# Replacing residues in a minibinder for a response regulator

The target is a response regulator from Actinomycetes, possibly just one domain of it.

Target sequence: MLTVSVVDDDQMLLDGIRAWLATVADVTLRRTARTVDELLDGDVRADDVVILDLLLADHSDPVDNVRRLVAAGSRVLVISVVASAEQGRRVVRAGAAGYLTKDHDLGALLDTVREVAAYGEVHSPSWRSPGWPTAARTDRCSRRRNARSCWRTPRG

Starting binder sequence: QEERKFRDRALRVLRLAARRFRAFLRRIAENPDEMDREELREKIDKKLRKFLFVMALIFKAARR

Predicted structure:
């Protein structure tokens, strides 16, 4: 049983998500909130995934919103009605488990929620536009075979 | 039976969504100078996209 909370300022969307998730047996909608502050007044660690709308009516910074929820112990899936590779990179670098656009393929949204709950990040590209970041760890400057290239010693 | 239950939920969600969208448009009409034309267009577009997202949620539930 997965527990999900949603942050979105649009009550129409919150009502729709509530009705939709009521038909999904393995997912429980725990809370809806209109702002991140409102959600943080409760215990976000009770949620396996928090679905966060990118642009909220309180004009809060999307990056700060993600950082605050992650710092409180939440796995954050950011969704947006407008695709932006730049905003996607920003929120993933801030610790979001994924960034998806709101489109008509809602099967991918539910599968993405399950992936985040199971693995902590999105591995499937089905909800991402080509070229969008997959996770904060997608940079290849790692301690593997590329470490020497990234360091470029003074001798080289 | 399942179709009847879905139809009832879908109609309730649609009625509520339509009521909220109409109230949104009424507030704009009653405050015509609150936003410039570009801000107004963006706000209406965002609300419409969220309405369409709600429709998609309802259809996904029906296609189980």
């Amino acid at each position: 049983m997965l527990t999900v909370s949603v942050v979105d300022d649009d009550q129409m969307l919150l009502d729709g998500i509530r009705a939709w998730l009521a038909t999904v047996a393995d997912v429980t909608l725990r809370r809806t909130a209109r702002t991140v502050d409102e959600l943080l007044d409760g215990d976000v660690r009770a949620d396996d995934v928090v679905i966060l709308d990118l642009l909220l009516a309180d004009h809060s910074d999307p990056v700060d919103n993600v950082r605050r929820l992650v710092a409180a112990g939440s796995r954050v899936l950011v969704i947006s009605v407008v695709a932006s590779a730049e905003q996607g990179r920003r929120v993933v670098r801030a610790g979001a488990a994924g960034y998806l656009t709101k489109d008509h393929d809602l099967g991918a949204l539910l599968d993405t929620v399950r992936e985040v709950a199971a693995y902590g990040e999105v591995h499937s590209p089905s909800w991402r536009s080509p070229g969008w970041p997959t996770a904060a760890r997608t940079d290849r400057c790692s301690r593997r075979r590329n470490a020497r290239s990234c360091w470029r010693t003074p001798r080289g | 039976q399942e179709e009847r239950k879905f139809r009832d939920r879908a109609l309730r969600v649609l009625r509520l969504a339509a009521r909220r969208f109409r109230a949104f448009l009424r507030r704009i009409a009653e405050n015509p100078d609150e936003m410039d034309r570009e801000e107004l267009r963006e706000k209406i577009d965002k609300k419409l996209r969220k309405f369409l997202f709600v429709m998609a949620l309802i259809f996904k539930a029906a296609r189980r």

All structures and binding effects described here are predicted by computation, and none has been measured in a laboratory.

## Step 1

Q: What does glutamine in place of Arg64, at the binder's C-terminal tip, do?

A: The calculation is indifferent to it, so the starting design remains the incumbent, the best design so far. The replacement trades a positive charge for a neutral amide, but neither version can be placed reliably on the target, leaving no contacts to compare.

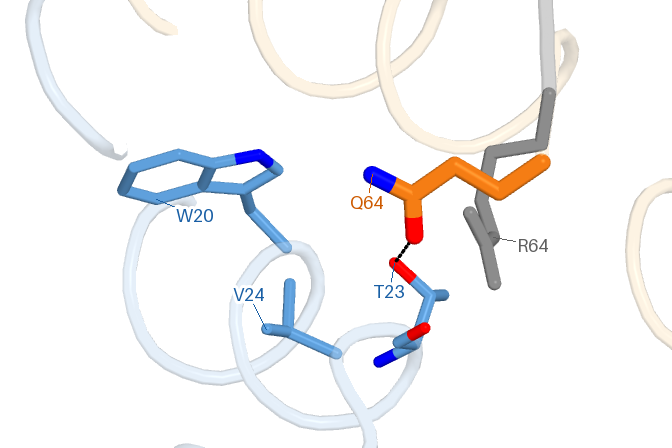
Glutamine in place of binder Arg64, with the old side chain gray, the new one orange, and target Trp20, Thr23 and Val24 blue. The close-ups each come from a single predicted structure, whose polar contacts are dashed; the text goes by what most predictions agree on, which may be fewer bonds.

## Step 2

Q: How does the binder fare with asparagine in place of Phe6, early in its first helix?

A: The replacement is strongly favored by the calculation and gives a new incumbent. The binder now takes a definite position on the target, with Asn6 against target Thr23. A small polar side chain may fit there more easily than a bulky ring, though this contact hardly explains so large a gain.

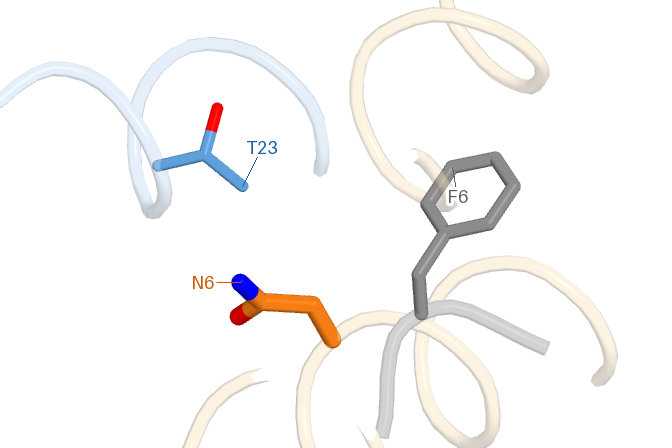
Asparagine in place of binder Phe6, beside target Thr23.

## Step 3

Q: What follows from histidine in place of Val13 and asparagine in place of Phe53, one in each binder helix?

A: The pair is predicted to be very harmful. In the incumbent, Val13 rests against target Asp15, while Phe53 lies on target Leu13, Lys102 and Leu106. The variant has no dependable binding geometry. A short polar amide is probably a poor substitute for a ring covering leucines, but the histidine may share the blame.

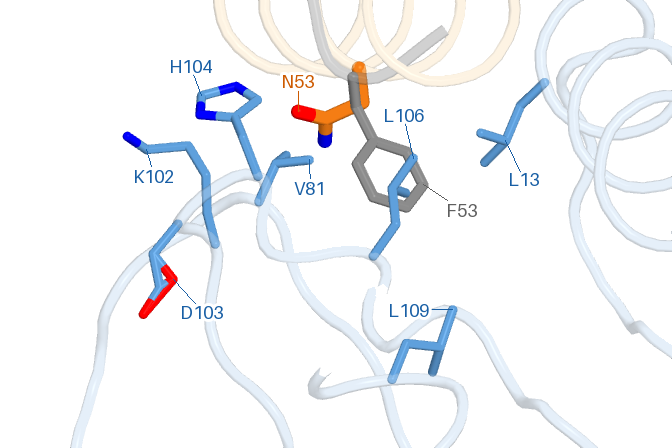
Asparagine in place of binder Phe53, with target residues including Leu13, Lys102 and Leu106.

## Step 4

Q: The binder's second helix receives phenylalanine in place of Arg49 and histidine in place of Leu57. What is the result?

A: The calculation strongly disfavors this variant, which no longer settles on the target. In the incumbent, Arg49 touches target Val81, and Leu57 fits against target Gly16, Ile17, Trp20 and Leu106. That hydrophobic patch likely offers little to histidine's polar nitrogens, although the two replacements are not tested separately.

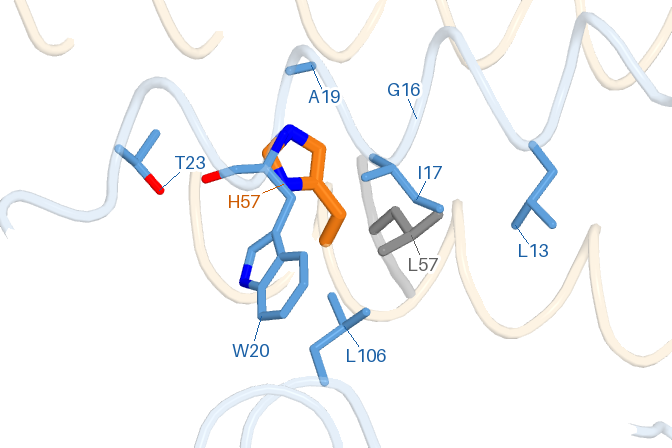
Histidine in place of binder Leu57, with target Gly16, Ile17, Trp20, Leu106 and their neighbors.

## Step 5

Q: What is the effect of methionine in place of Ala17, midway along the binder's first helix?

A: It is predicted to be very harmful. Ala17 only grazes target Met12, and with methionine the binder loses its defined position. Since nothing else changes, this replacement is responsible. A plausible reading is that the longer side chain lacks room: a light contact need not mean an empty cavity.

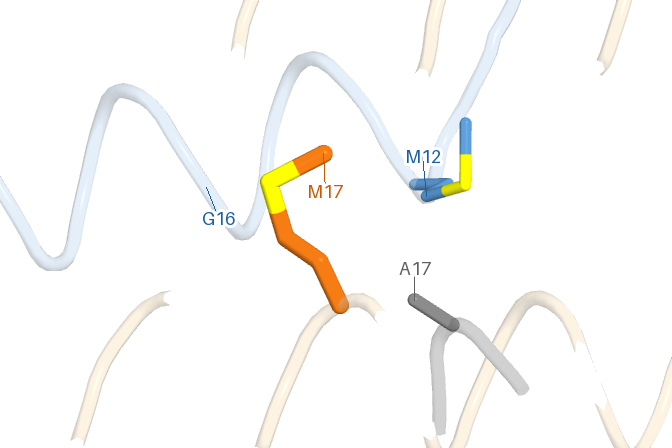
Methionine in place of binder Ala17, near target Met12 and Gly16.

## Step 6

Q: How do tyrosine in place of Lys47 and glutamine in place of Phe51, a turn apart on the binder's second helix, perform?

A: They are strongly disfavored by the calculation. Lys47 forms a salt bridge with target Asp10, and both original residues lean on target Met12. After the replacements, no trustworthy arrangement emerges. Tyrosine lacks the positive charge and glutamine lacks the hydrophobic ring, and either loss could matter.

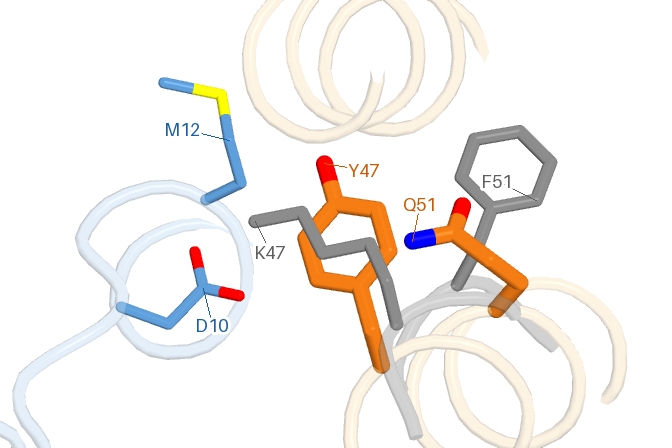
Tyrosine in place of binder Lys47 and glutamine in place of binder Phe51, with target Asp10 and Met12.

## Step 7

Q: What happens with isoleucine in place of Arg49 and tyrosine in place of Arg63, both in the binder's second helix?

A: The prediction is of severe harm, and the binder's placement becomes uncertain. In the incumbent, Arg49 lies against target Val81, while Arg63 has no lasting contact. Isoleucine would seem a reasonable neighbor for valine, so the contacts do not explain this result.

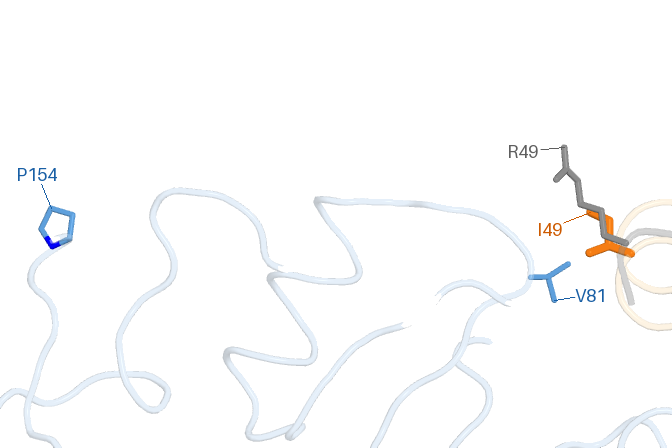
Isoleucine in place of binder Arg49, with target Val81 and Pro154.

## Step 8

Q: Suppose the binder has asparagine in place of Lys47 and glutamate in place of Phe51. How does it compare with the incumbent?

A: It is disfavored by the calculation. Neither new residue holds a contact, so their predecessors' packing on target Met12 and the Lys47 salt bridge to target Asp10 are gone. The binder shifts: its Arg20 pairs with target Asp10, and its Arg49 hydrogen-bonds to the backbone of target Val81. Meanwhile, binder Asn6, Arg9 and Arg20 come away from target Thr23, Ala19 and Gln11, respectively. The new polar contacts apparently fail to repay the losses.

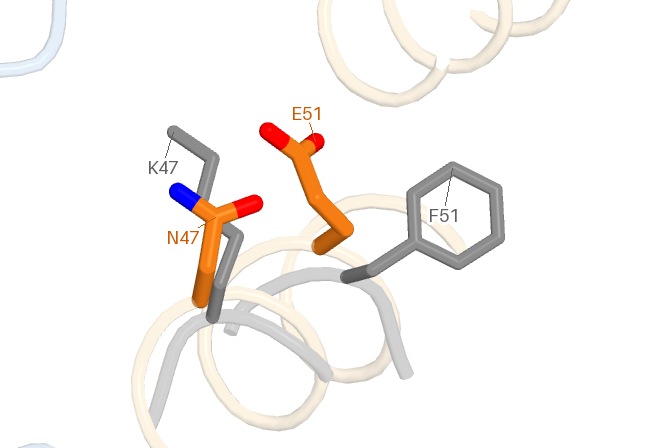
Asparagine in place of binder Lys47 and glutamate in place of binder Phe51, with the old binder overlaid on the new pose and no target residue near enough to draw.

## Step 9

Q: What comes of histidine in place of Arg9 in the binder's first helix, with valine in place of Lys60 in its second?

A: Together they are predicted to be harmful. Arg9 lies across target Ala19 and Ala22, whereas His9 only brushes Ala19. Val60 keeps the lysine's contacts with target Trp20 and Leu106. Elsewhere, binder Lys47 and Lys50 gain packing on target Asp10 and Leu13, respectively, while binder Asn6 and Ala61 lose target Thr23 and Ala19. Looser coverage of that target helix may be the cost, but neither replacement can be singled out.

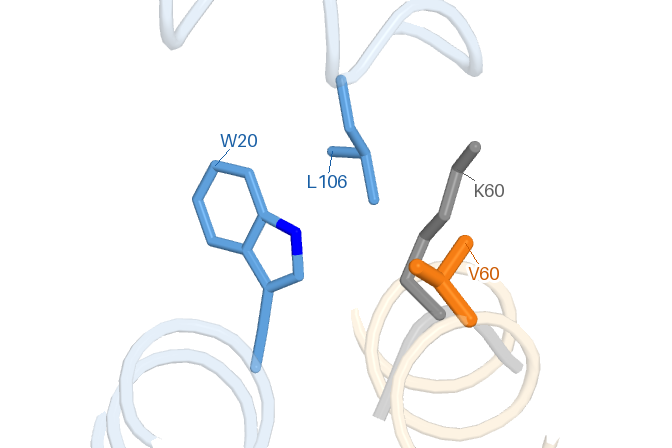
Valine in place of binder Lys60, with target Trp20 and Leu106.

## Step 10

Q: Where do glutamate in place of Ala56 and arginine in place of Lys60, both in the second helix, leave the binder?

A: They are predicted to be harmless but no real help, and are not kept. Glu56 sits more fully against target Leu106 than alanine does, and Arg60 covers target Trp20 and Leu106 as lysine does, presumably with its similar hydrocarbon stem. Binder Lys50 gains contact with target Leu13 and escapes the like charge of target Lys102. These apparent gains bring no net advantage.

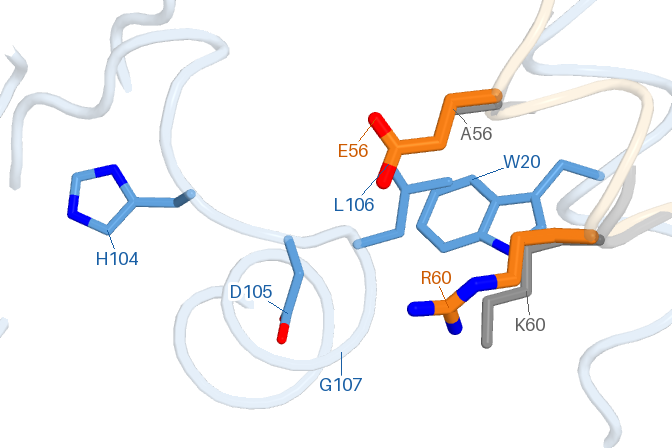
Arginine in place of binder Lys60 and glutamate in place of binder Ala56, with target residues including Trp20 and Leu106.

## Step 11

Q: What if histidine in place of Arg20, in the binder's first helix, accompanies asparagine in place of Phe53?

A: The combination is strongly disfavored by the calculation and yields no convincing complex. In the incumbent, Arg20 rests on target Gln11 and Met12, and Phe53 on target Leu13, Lys102 and Leu106. Asn53 also appears in step 3, with the same outcome. This suggests that the ring matters, although a second replacement clouds each test.

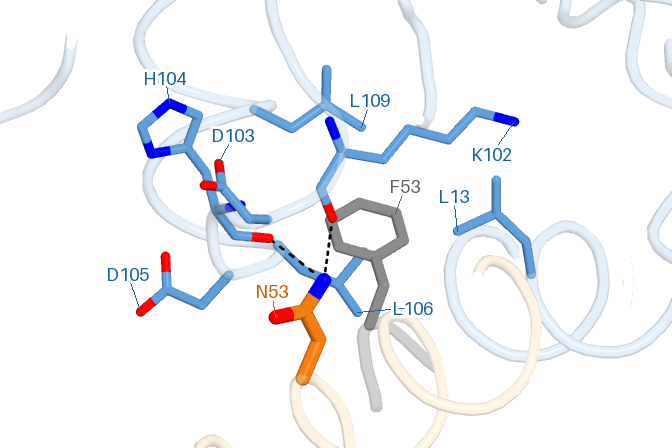
Asparagine in place of binder Phe53, with target Leu13, Lys102, Leu106 and nearby residues.

## Step 12

Q: How does the binder respond to methionine in place of both Leu57 and Ala61, late in its second helix?

A: The pair is predicted to be helpful and joins Asn6 in a new incumbent. Met57 preserves leucine's contacts with target Gly16, Ile17, Trp20 and Leu106. Ala61 reaches only target Ala19, but Met61 extends to target Trp20 and Thr23 too. Binder Arg9 also gains target Thr23, while binder Val13 eases off target Asp15 and binder Lys50 loses a salt bridge to target Asp9. Flexible nonpolar side chains plausibly cover this patch more completely, though the credit belongs to the pair.

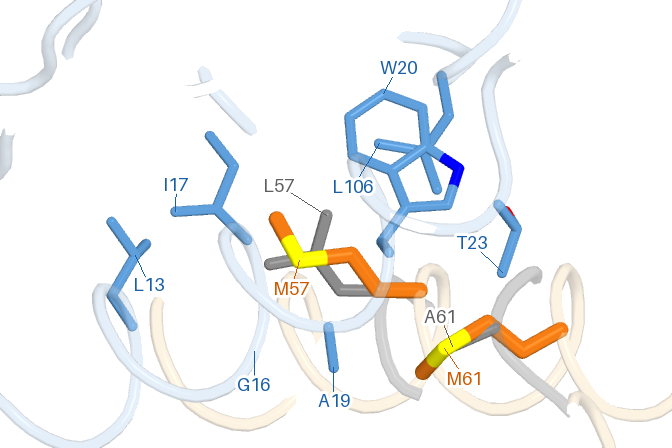
Methionine in place of binder Leu57 and Ala61, with target residues including Ile17, Ala19, Trp20, Thr23 and Leu106.

## Step 13

Q: What do threonine in place of Val13 and glutamine in place of Arg64 do to this binder?

A: They are favored by the calculation, and both pass into the new incumbent. Val13 merely skims target Asp15, Gly16 and Ala19, whereas the similarly sized Thr13 settles against Ala19. Arg64 has no stable partner, but the amide of Gln64 hydrogen-bonds to target Thr23. The same glutamine makes no difference in step 1, so it may need an already positioned binder, or the threonine may supply the gain.

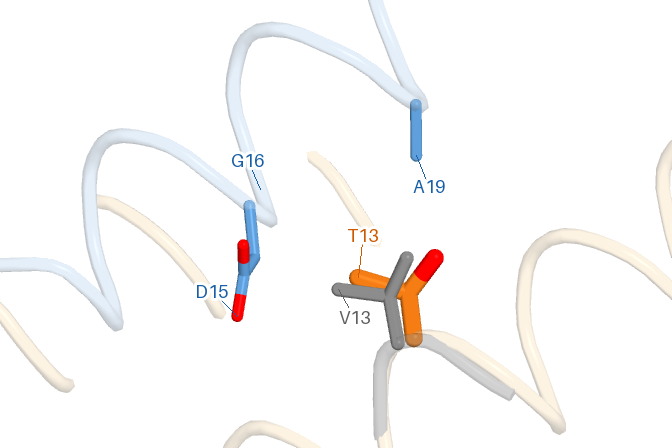
Threonine in place of binder Val13, with target Asp15, Gly16 and Ala19.

## Step 14

Q: What results from glutamate in place of both Arg9 and Arg20 on the binder's first helix?

A: The double charge reversal is predicted to be harmful. Glu9 gives up the arginine's contacts with target Ala19, Ala22 and Thr23, and binder Met61 also loses Thr23. Glu20 still touches target Gln11 and Met12, and even hydrogen-bonds to the Met12 backbone. However, where Arg20 forms a salt bridge with target Asp15, Glu20 puts a negative charge near target Asp10 and Asp15. Repulsion is therefore a likely contributor.

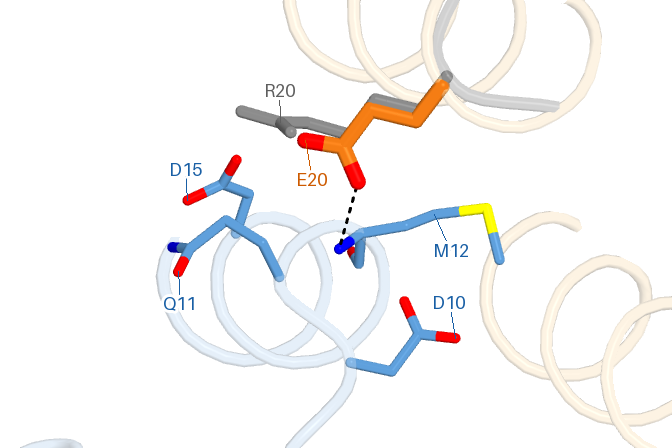
Glutamate in place of binder Arg20, with the old binder overlaid on the new pose beside target Asp10, Gln11, Met12 and Asp15.

## Step 15

Q: The binder takes alanine in place of Val54 in its second helix and histidine in place of Gln64 at its tip. How does it fare?

A: The calculation disfavors it by a wide margin. Val54 nestles against target Met12 and Leu13, while Ala54 scarcely reaches Met12. His64 loses the hydrogen bond to target Thr23. Target Met12 also gains contact with binder Phe21 and loses it with binder Ala17. Thinner hydrophobic packing, the missing hydrogen bond or both could be responsible.

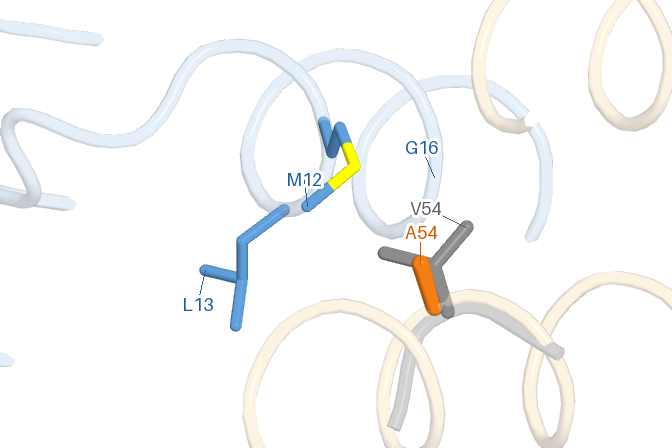
Alanine in place of binder Val54, with target Met12, Leu13 and Gly16.

## Step 16

Q: What does leucine in place of binder Arg9 do on its own?

A: It is predicted to be harmless, with no clear benefit, so the incumbent stands. Leu9 retains contact with target Ala19 but not with target Ala22 or Thr23. Arginine's charge and reach thus seem dispensable. Packing on target Ala19 may matter more, since it fades with histidine and glutamate in steps 9 and 14, though both come with other replacements.

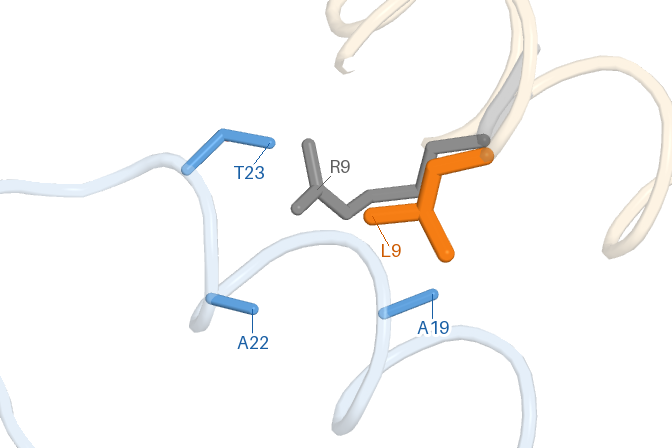
Leucine in place of binder Arg9, with target Ala19, Ala22 and Thr23.

## Step 17

Q: What is the outcome of alanine in place of Lys47 in the binder's second helix?

A: This replacement is disfavored by the calculation and is not kept. Alanine cannot form the lysine's salt bridge with target Asp10, and it hardly reaches target Met12. In line with steps 6 and 8, lysine probably serves twice here, offering its charged tip to the aspartate and its hydrocarbon stem to the methionine.

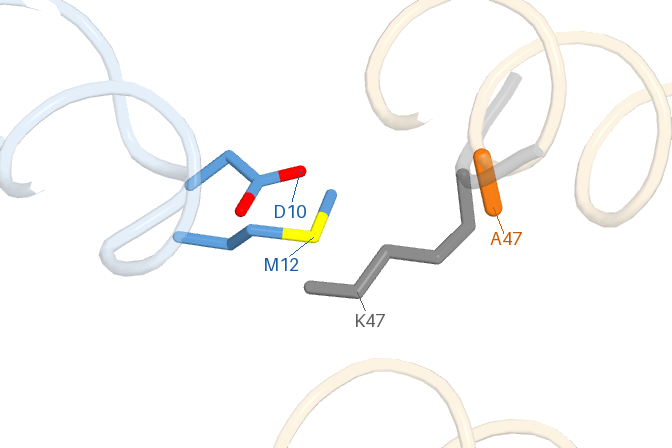
Alanine in place of binder Lys47, with target Asp10 and Met12.

## What this target wants from a binder

The best design comes from step 13 and is strongly favored by the calculation over the start. It carries five replacements: Asn6, Thr13, Met57, Met61 and Gln64.

Final binder sequence: QEERKNRDRALRTLRLAARRFRAFLRRIAENPDEMDREELREKIDKKLRKFLFVMAMIFKMARQ

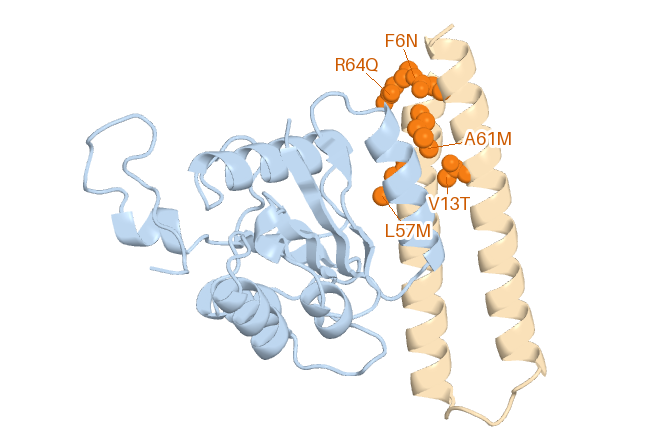
The whole final complex, with the target pale blue, the binder pale orange and the side chains that differ from the start as orange spheres.

The predictions favor a hydrophobic face on the binder's second helix. Its Phe51, Phe53 and Val54 together cover target Met12, Leu13 and Leu106, while its Met57, Lys60 and Met61 gather around target Trp20.

They also favor positive charges facing the target's acidic residues. Binder Lys47 pairs with target Asp10, binder Arg20 with target Asp15, and binder Lys50 with target Asp8 and Asp53. Nearby, binder Arg49 rests on target Val81, and binder Lys46 hydrogen-bonds to the backbone of target Leu55. Lys46 and Lys50 are never replaced, so their importance is untested.

On the binder's first helix, the favored side chains are compact at Asn6, Thr13 and Ala17, while position 9 accepts arginine or leucine. At the binder's tip, Gln64 offers a hydrogen bond to target Thr23.

The clearest choices to avoid, judging from predictions for single replacements, are phenylalanine at binder position 6, methionine at 17 and alanine at 47. With less certainty, because the evidence comes from pairs, the predictions also disfavor polar side chains at binder positions 51, 53 and 57, a smaller one at 54, and a negative charge at 20.